A phenylalanine on a helix of the target, a J domain-containing protein from Emiliania huxleyi, offered a nonpolar surface that both helices of a 92-residue minibinder could reach. Every structure and outcome described here was a computational prediction, and none was measured at the bench.

Target sequence: MSDHYDTLGVPRGATTSEIKRAYRALALRWHPDKNPGDREAAEAKFVAISAAAEVLCDDQKRAAYDRGGS

Starting binder: LEERIRRLRRKAKGIDKKIEPLRRIWLKLEAAKNILKEMIRKGDSEEAKKELKKVRAPSRKVASPLIEAIKEMEKTDAELEEAEAALAALQQ

Predicted complex (target, then binder):
């Protein structure tokens, strides 16, 4: 079970600015080049945070997600 | 100082516009990689192996500028924070 807000570690009321900052912090931590010893796990995490950002950083997609996810 | 803040805000917006399409492209390439890996795991597929090779290099080529743009944005945000604090101090 995957909630995009939980994936980025932000509350549901977070501003777009806060969501973008959370994504960037996680991206720098989990990108595969910084995690060579566990590349597959890092890639999976990077995919998850990137998918969350793709939805939550776009106002239209976020609104649809919030409607459809409930 | 106000002019510096204005330039940094424009820079931040420009970097953000680079990040969005790179992230989107990278996600599509990673999805294709995962599908192809699953096809190979389930059975012999020389076509899937060929296609996987075609996706791996572009995926790496997108990931690097995505991360560099993110680093550039973090730096720009820090500079903007500093400049905004300095302006606020001058206006007191």
């Amino acid at each position: 079970m995957s909630d995009h807000y939980d994936t980025l570690g932000v509350p549901r009321g977070a501003t777009t600015s806060e969501i973008k900052r959370a994504y960037r912090a996680l991206a720098l931590r989990w990108h595969p080049d910084k995690n060579p010893g566990d590349r597959e796990a890092a890639e999976a995490k990077f995919v998850a945070i990137s998918a969350a950002a793709e939805v939550l950083c776009d106002d239209q997609k976020r609104a649809a997600y919030d409607r459809g996810g409930s | 100082l106000e002019e510096r803040i204005r330039r940094l805000r424009r820079k931040a917006k420009g970097i953000d516009k680079k990040i969005e399409p790179l992230r989107r492209i990278w996600l599509k390439l990673e999805a294709a990689k995962n599908i192809l890996k699953e096809m190979i795991r389930k059975g012999d597929s020389e076509e899937a192996k060929k296609e996987l090779k075609k996706v791996r290099a572009p995926s790496r080529k997108v990931a690097s500028p995505l991360i560099e743009a993110i680093k550039e944005m973090e730096k720009t945000d820090a500079e903007l924070e500093e400049a905004e604090a300095a302006l606020a101090a001058l206006q007191q």

That phenylalanine, target Phe46, lay against binder Trp26 on helix 1 and Ile67 on helix 2. Helix 1 also formed salt bridges from Asp16 to target Lys20, and from Arg23 and Arg24 to target Glu54. On helix 2, Ile70 covered target Tyr23, Arg24 and Leu28, while Glu74 and Asp77 paired with the target's Arg24. All replacements were made in the binder.

Under Glu20Lys + Trp26Tyr + Ala63Leu, the predicted interface became stronger. Ala63 had made no lasting contact, whereas leucine reached target His31, Pro32 and Phe46. Tyr26 kept target Phe46 but gave up Val47 and Ser50, and position 20 only grazed the target with either charge. The added nonpolar cover from Leu63 seemed the likeliest benefit, although it was not tested alone. This became the best design so far.

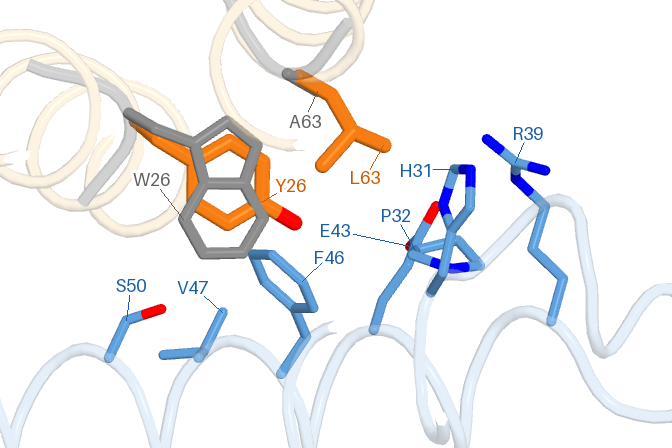
Trp26Tyr + Ala63Leu near target His31, Pro32 and Phe46, with old side chains gray, new ones orange and target residues blue. Only one of the repeated predictions is pictured each time, with dashes for its possible hydrogen bonds; the discussion ignores those that don't recur across predictions.

In our computational screen, Ile67Met + Met73Ser + Glu74Asp was predicted to leave binding about unchanged. Met67 added target Ala27 and Leu28 to the His31 and Phe46 contacts of isoleucine. Ser73 and Asp74, both shorter, lost packing against target Arg24, although the salt bridge survived. These effects may have cancelled, and the replacements were not kept.

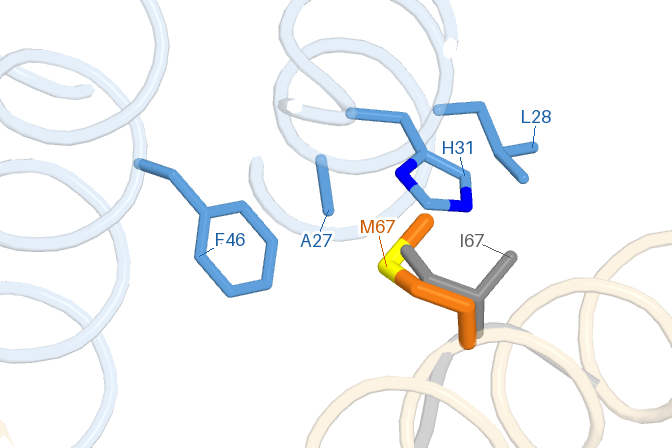
Ile67Met beside target Ala27, Leu28, His31 and Phe46.

With Arg23Gln + Tyr26Ala + Glu74Asn, the binder was expected to bind far less tightly. Binder Arg23 had lain across target Tyr23, Ser50 and Ala53 while pairing with Glu54, and glutamine offered only a hydrogen bond to Tyr23. Ala26 fell short of target Phe46, and Asn74 replaced the salt bridge to target Arg24 with a hydrogen bond. Losing charge pairing and aromatic packing together probably accounted for the drop.

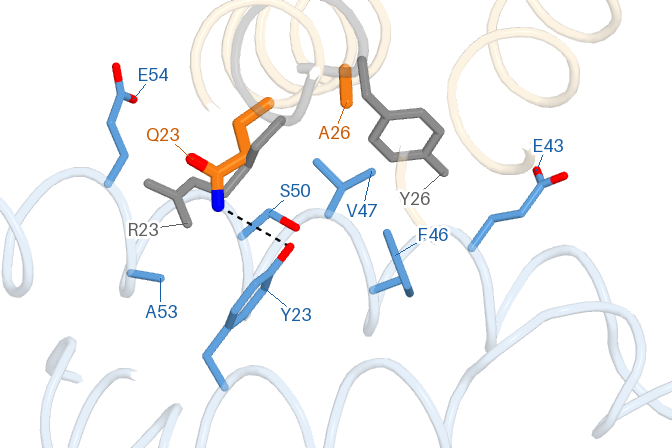
Arg23Gln + Tyr26Ala with target Tyr23, Phe46 and Glu54.

The computed binding outcome for Pro58Gln + Ile67Met, against the best design so far, was a gain. Flexible Met67 again reached target Leu28 while holding His31 and Phe46, this time with binder Met73 and Glu74 intact. Position 58 made no regular contact either way, but removing a proline may have steadied helix 2. Both replacements were carried forward.

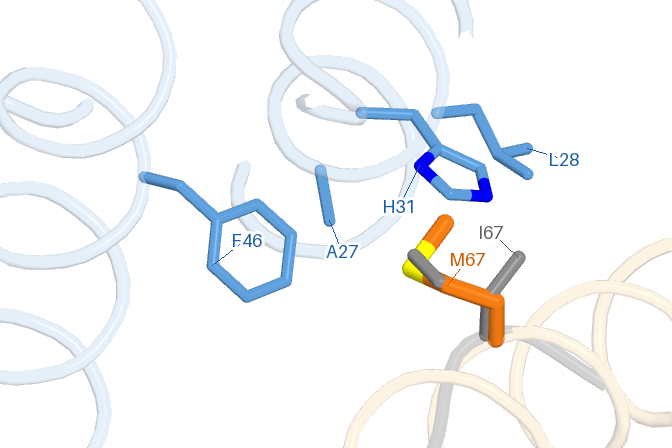
Ile67Met among target Ala27, Leu28, His31 and Phe46.

Under Glu30Ala + Met73Ala + Glu82Ala, the modelled interface became neither stronger nor weaker. Ala30 still touched target Val47 and removed a negative charge near target Glu43, which gained a hydrogen bond from binder Tyr26. Ala73 still met target Arg24, and position 82 stayed off the interface. None of the longer side chains appeared essential, but the design was not adopted.

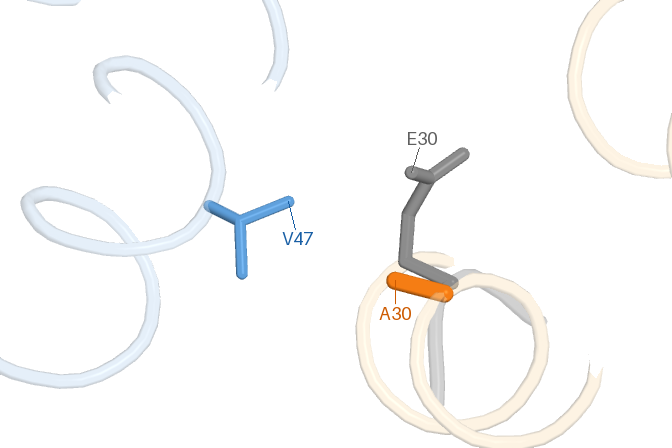
Glu30Ala next to target Val47.

Asp16Glu + Arg24Lys + Lys33His + Glu74Gln was predicted to weaken binding. Lysine reproduced the contacts of binder Arg24, but salt bridges disappeared from position 16 to target Lys20, from 33 to target Glu43, and from 74 to target Arg24. A hydrogen bond from Gln74 to that arginine and a new pairing of binder Lys20 with target Asp58 apparently did not compensate.

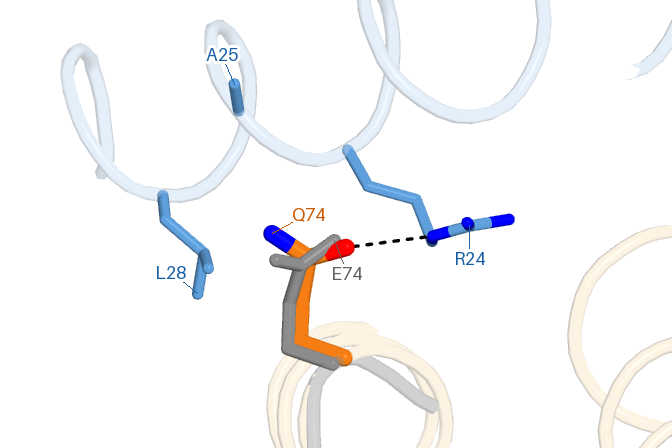
Glu74Gln beside target Arg24, Ala25 and Leu28.

With Arg60Gln + Ile70Tyr + Asp77Trp, binding was expected to be much weaker. The binder could not be placed reliably, so only the old contacts were informative. Arg60 had been near the like-charged target Arg39, Ile70 had fitted against target Tyr23, Arg24 and Leu28, and Asp77 had paired with target Arg21 and Arg24. Bulky rings at 70 and 77 may have crowded that target helix.

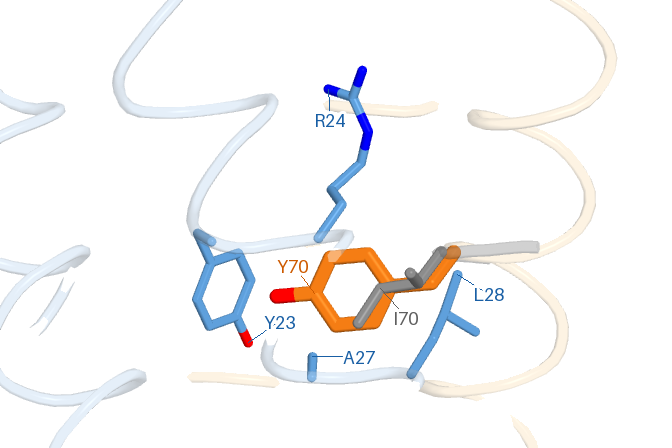
Ile70Tyr laid onto the earlier design's pose, with target Tyr23, Arg24, Ala27 and Leu28.

Relative to the best design so far, the predicted outcome for Asp16Met + Lys20Ile + Arg60His + Leu66Phe was a large loss. Met16 touched target Lys20 but could not pair with its charge. Phe66 met target Phe46 as leucine had, while Ile20 and His60 made little or no contact. Salt bridges from binder Glu74 to target Arg24 and binder Asp77 to target Arg21 also vanished, suggesting a poorer grip on the target's basic patch.

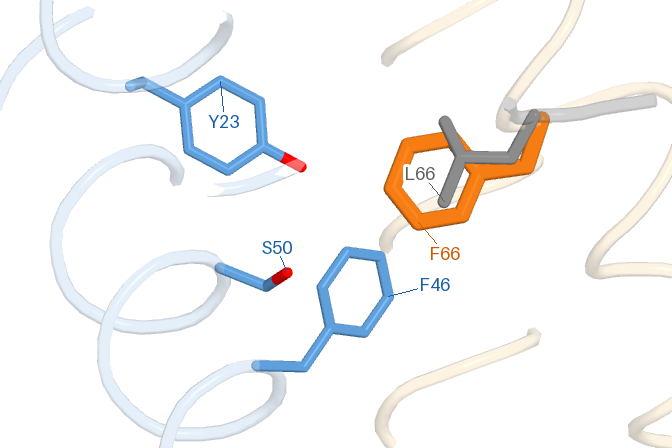
Leu66Phe near target Tyr23, Phe46 and Ser50.

Under Arg23Tyr + Met73Gln, the predicted interface became far weaker, and no dependable arrangement emerged. Position 73, beside target Arg24, had already tolerated serine and alanine, so suspicion fell on position 23. A rigid, neutral tyrosine there could not reproduce arginine's salt bridge to target Glu54.

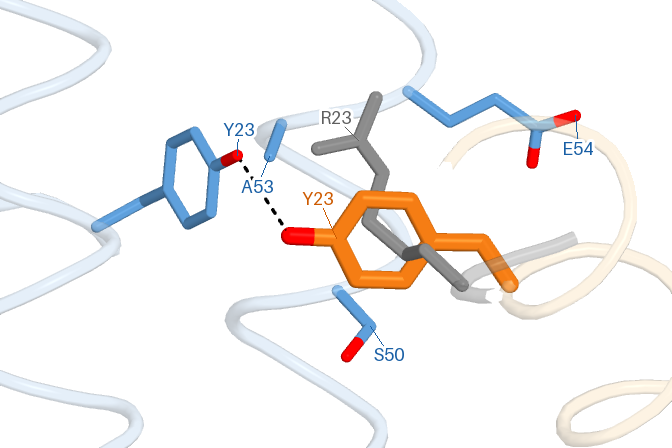
Binder Arg23Tyr with target Tyr23, Ser50, Ala53 and Glu54.

In the screen, Asp16Tyr + Lys33Ile + Met67Phe was predicted to weaken binding. Phe67 kept target Leu28 and His31 but met Lys34 in place of Phe46, so the larger ring did not bring aromatic packing with that phenylalanine. Tyr16 and Ile33 gave up the salt bridges to target Lys20 and Glu43, respectively. Any of these losses could have contributed.

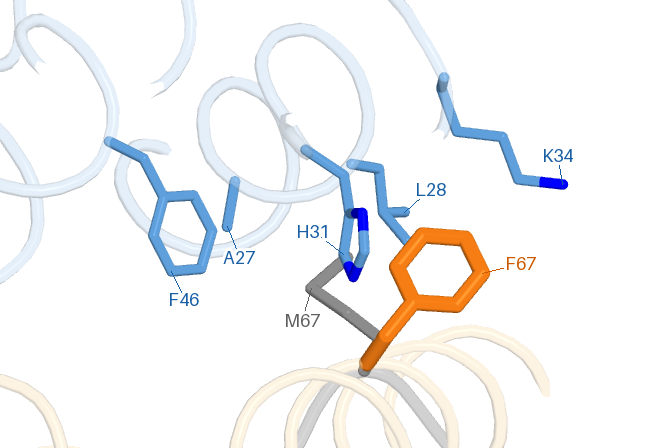
Met67Phe among target Leu28, His31, Lys34 and Phe46.

With Leu66Met + Met73Trp + Glu74Trp, the binder was expected to hold far less tightly. It shifted on the target, with position 66 moving from target Phe46 to Val47 and position 73 from target Arg24 to Tyr23. Trp74 touched target Arg24 without a salt bridge, and binder Arg23 lost target Tyr23 and Ala53. The adjacent tryptophans were plausibly too large for the original fit.

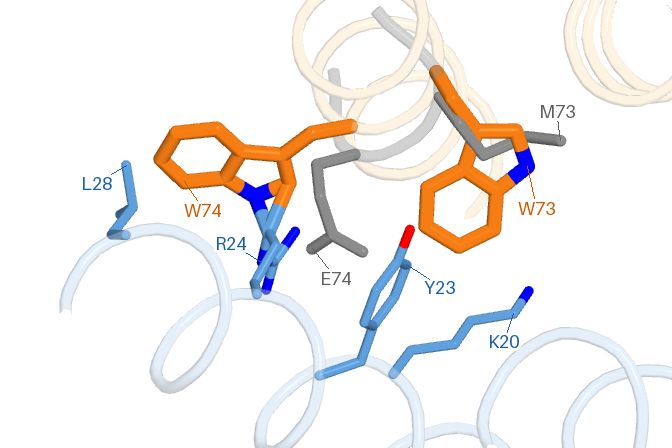
Met73Trp + Glu74Trp near target Tyr23, Arg24 and Leu28, with the old binder laid onto the new pose.

For Met73Ala + Glu74Asp + Lys75Glu + Asp77Val, the computed outcome was a gain over the best design so far. Asp74 retained the salt bridge to target Arg24, which Ala73 only brushed. Val77 traded its predecessor's salt bridges for packing against that arginine, and binder Glu81 took over the pairing with target Arg21. Binder Met67 and Ile70 both gained target Ala27, suggesting that smaller side chains let helix 2 settle closer. Glu75 made no lasting contact, though its charge may have suited this basic face. All four replacements were carried forward.

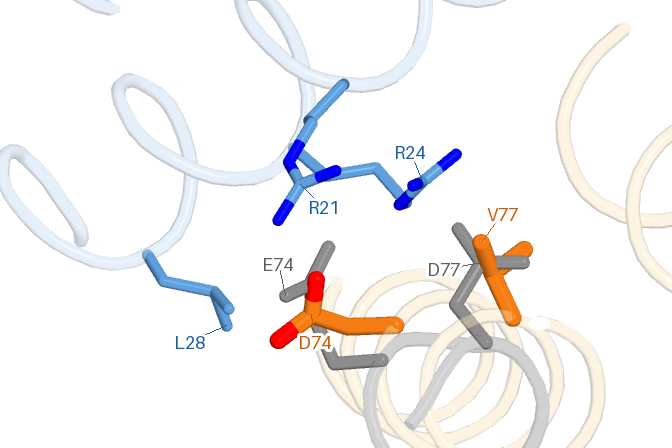
Glu74Asp + Asp77Val beside target Arg21, Arg24 and Leu28.

Under Asp16Ala + Arg23Ala + Leu63Lys + Met67His, the modelled interface became much weaker, with no trustworthy placement. The alanines removed the charged partners of target Lys20 and Glu54. Lysine and histidine put polar groups where Leu63 and Met67 had covered target Phe46 and its surroundings, so both helices had probably lost their footing.

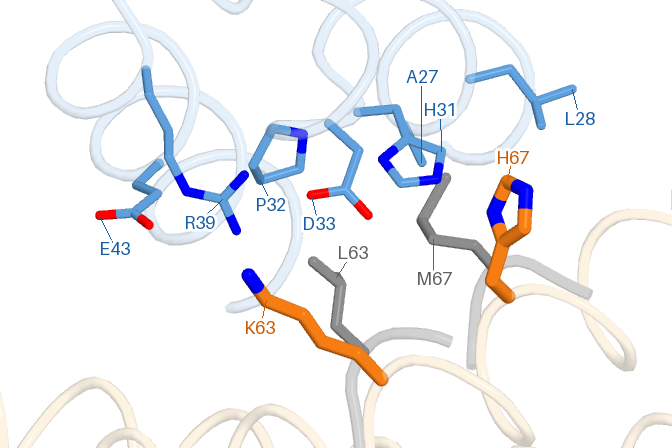
Leu63Lys + Met67His laid onto the earlier design's pose, near target Leu28, His31 and Pro32.

Asp16Glu + Arg23Ala + Tyr26Lys + Arg60Phe was predicted to weaken binding greatly. The complex was too uncertain for new contacts to be read. Binder Arg60 had only skimmed target Arg39, and Glu16 preserved a negative charge. The likelier causes were the removal of binder Arg23 and the lysine placed where a ring had met target Phe46.

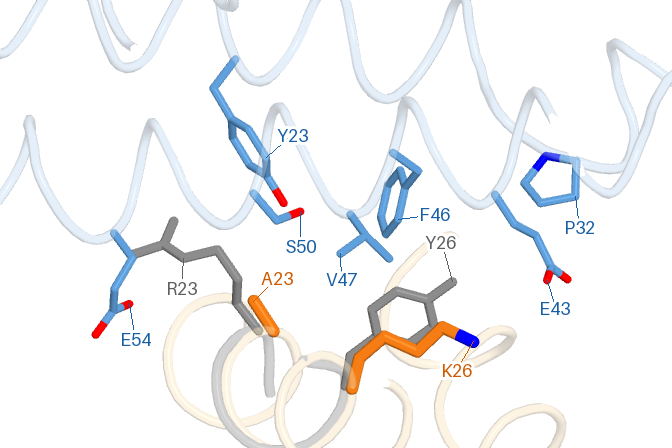
Arg23Ala + Tyr26Lys with target Tyr23, Phe46, Ser50 and Glu54.

With Ile19Val + Leu63Met + Met67Asp, much looser binding was expected, and the binder's position was again unresolved. The first two replacements were conservative, and Ile19 had scarcely reached target Tyr23. Asp67 was the stronger suspect, since burying a short, charged side chain against target Ala27, Leu28 and Phe46 would strip it of water without supplying a countercharge.

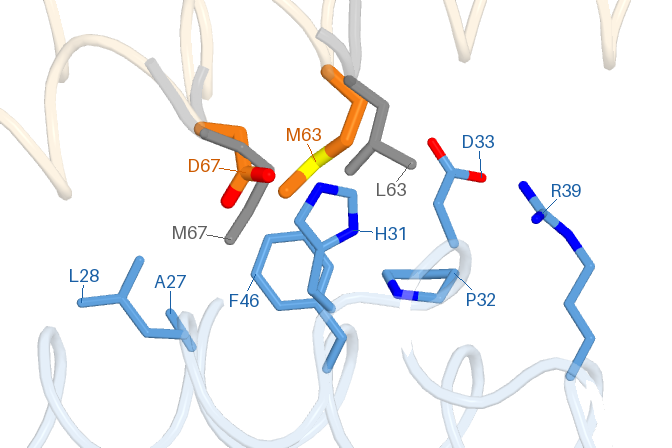
Leu63Met + Met67Asp laid onto the earlier design's pose, with target Ala27, Leu28, Pro32 and Phe46.

Against the best design so far, the predicted outcome for Arg24Leu + Leu27Ile + Met67Gln + Ile70Thr was a loss. Leu24 still touched target Glu54 but lacked the salt bridge, and Ile27 kept target Ser50 while losing Val47 and Ala51. Gln67 held only target His31, and Thr70 let go of target Tyr23 and Ala27. Thinner packing along both helices offered a reasonable explanation.

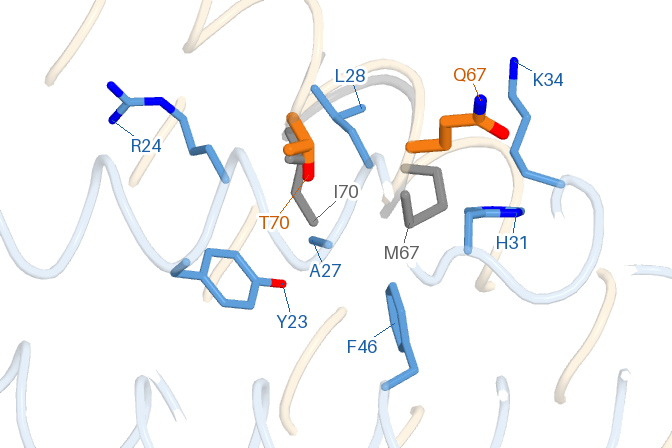
Met67Gln + Ile70Thr near target Tyr23, Ala27, Leu28, His31 and Phe46.

Under Arg23Met + Tyr26Ile + Leu63Tyr + Lys71Leu, the computed interface became far weaker. Met23 lay against target Tyr23, Ser50 and Glu54 but formed no salt bridge. Ile26 kept target Phe46, and Leu71 rested on target Leu28. Tyr63 gained contacts, including a backbone hydrogen bond with target His31, while binder Met67 lost target Ala27 and Phe46. The missing charge, or displacement by the larger ring, may have outweighed the additions.

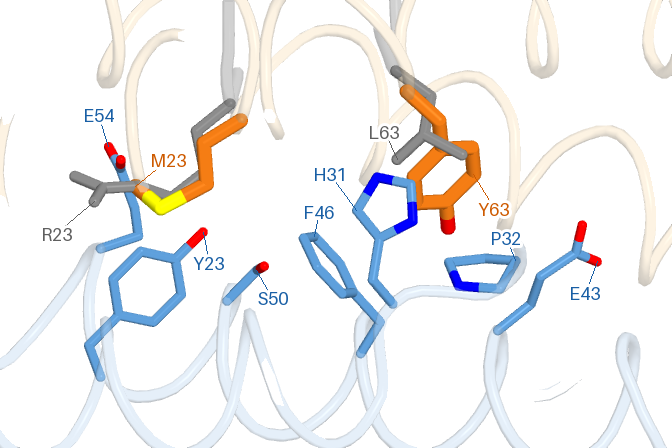
Arg23Met + Leu63Tyr with target Tyr23, His31, Phe46 and Glu54.

The best design overall carried Glu20Lys + Trp26Tyr + Pro58Gln + Ala63Leu + Ile67Met + Met73Ala + Glu74Asp + Lys75Glu + Asp77Val. It was predicted to bind far better than the starting binder, with a confidently modelled interface.

Final binder: LEERIRRLRRKAKGIDKKIKPLRRIYLKLEAAKNILKEMIRKGDSEEAKKELKKVRAQSRKVLSPLMEAIKEADETVAELEEAEAALAALQQ

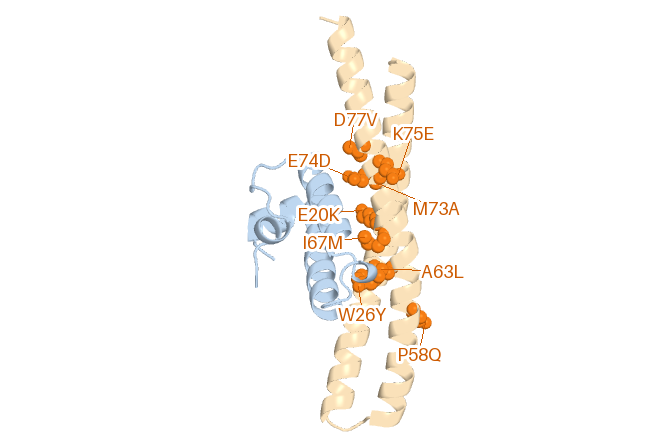
The whole final complex, with the target pale blue, the binder pale orange and side chains that differ from the start as orange spheres.

The predictions favored a binder that covered target Phe46 and the neighboring Ala27, Leu28, His31 and Pro32 with medium-sized nonpolar side chains. Binder Leu63, Leu66, Met67 and Ile70 did this from helix 2, while helix 1 supplied an aromatic ring at 26 and laid Leu27 over target Val47, Ser50 and Ala51. Designs with aromatic residues at those helix 2 positions, or polar ones at 63, 67 or 70, all fared worse. Because replacements always came in groups, each single-position preference remained an inference.

Around this core, the predictions favored complementary charges, most clearly binder Arg23, which combined packing with a salt bridge to target Glu54. Every design that replaced it fared far worse. The preferred pattern also included binder Asp16 facing target Lys20, binder Lys33 facing target Glu43, an acid at 74 facing target Arg24, and binder Glu81 facing target Arg21. Small side chains sufficed at 73 and 77. The changes to avoid were neutralizing positions 16, 23, 33 or 74, placing charge in the nonpolar core, and crowding the target's Arg24 with tryptophan.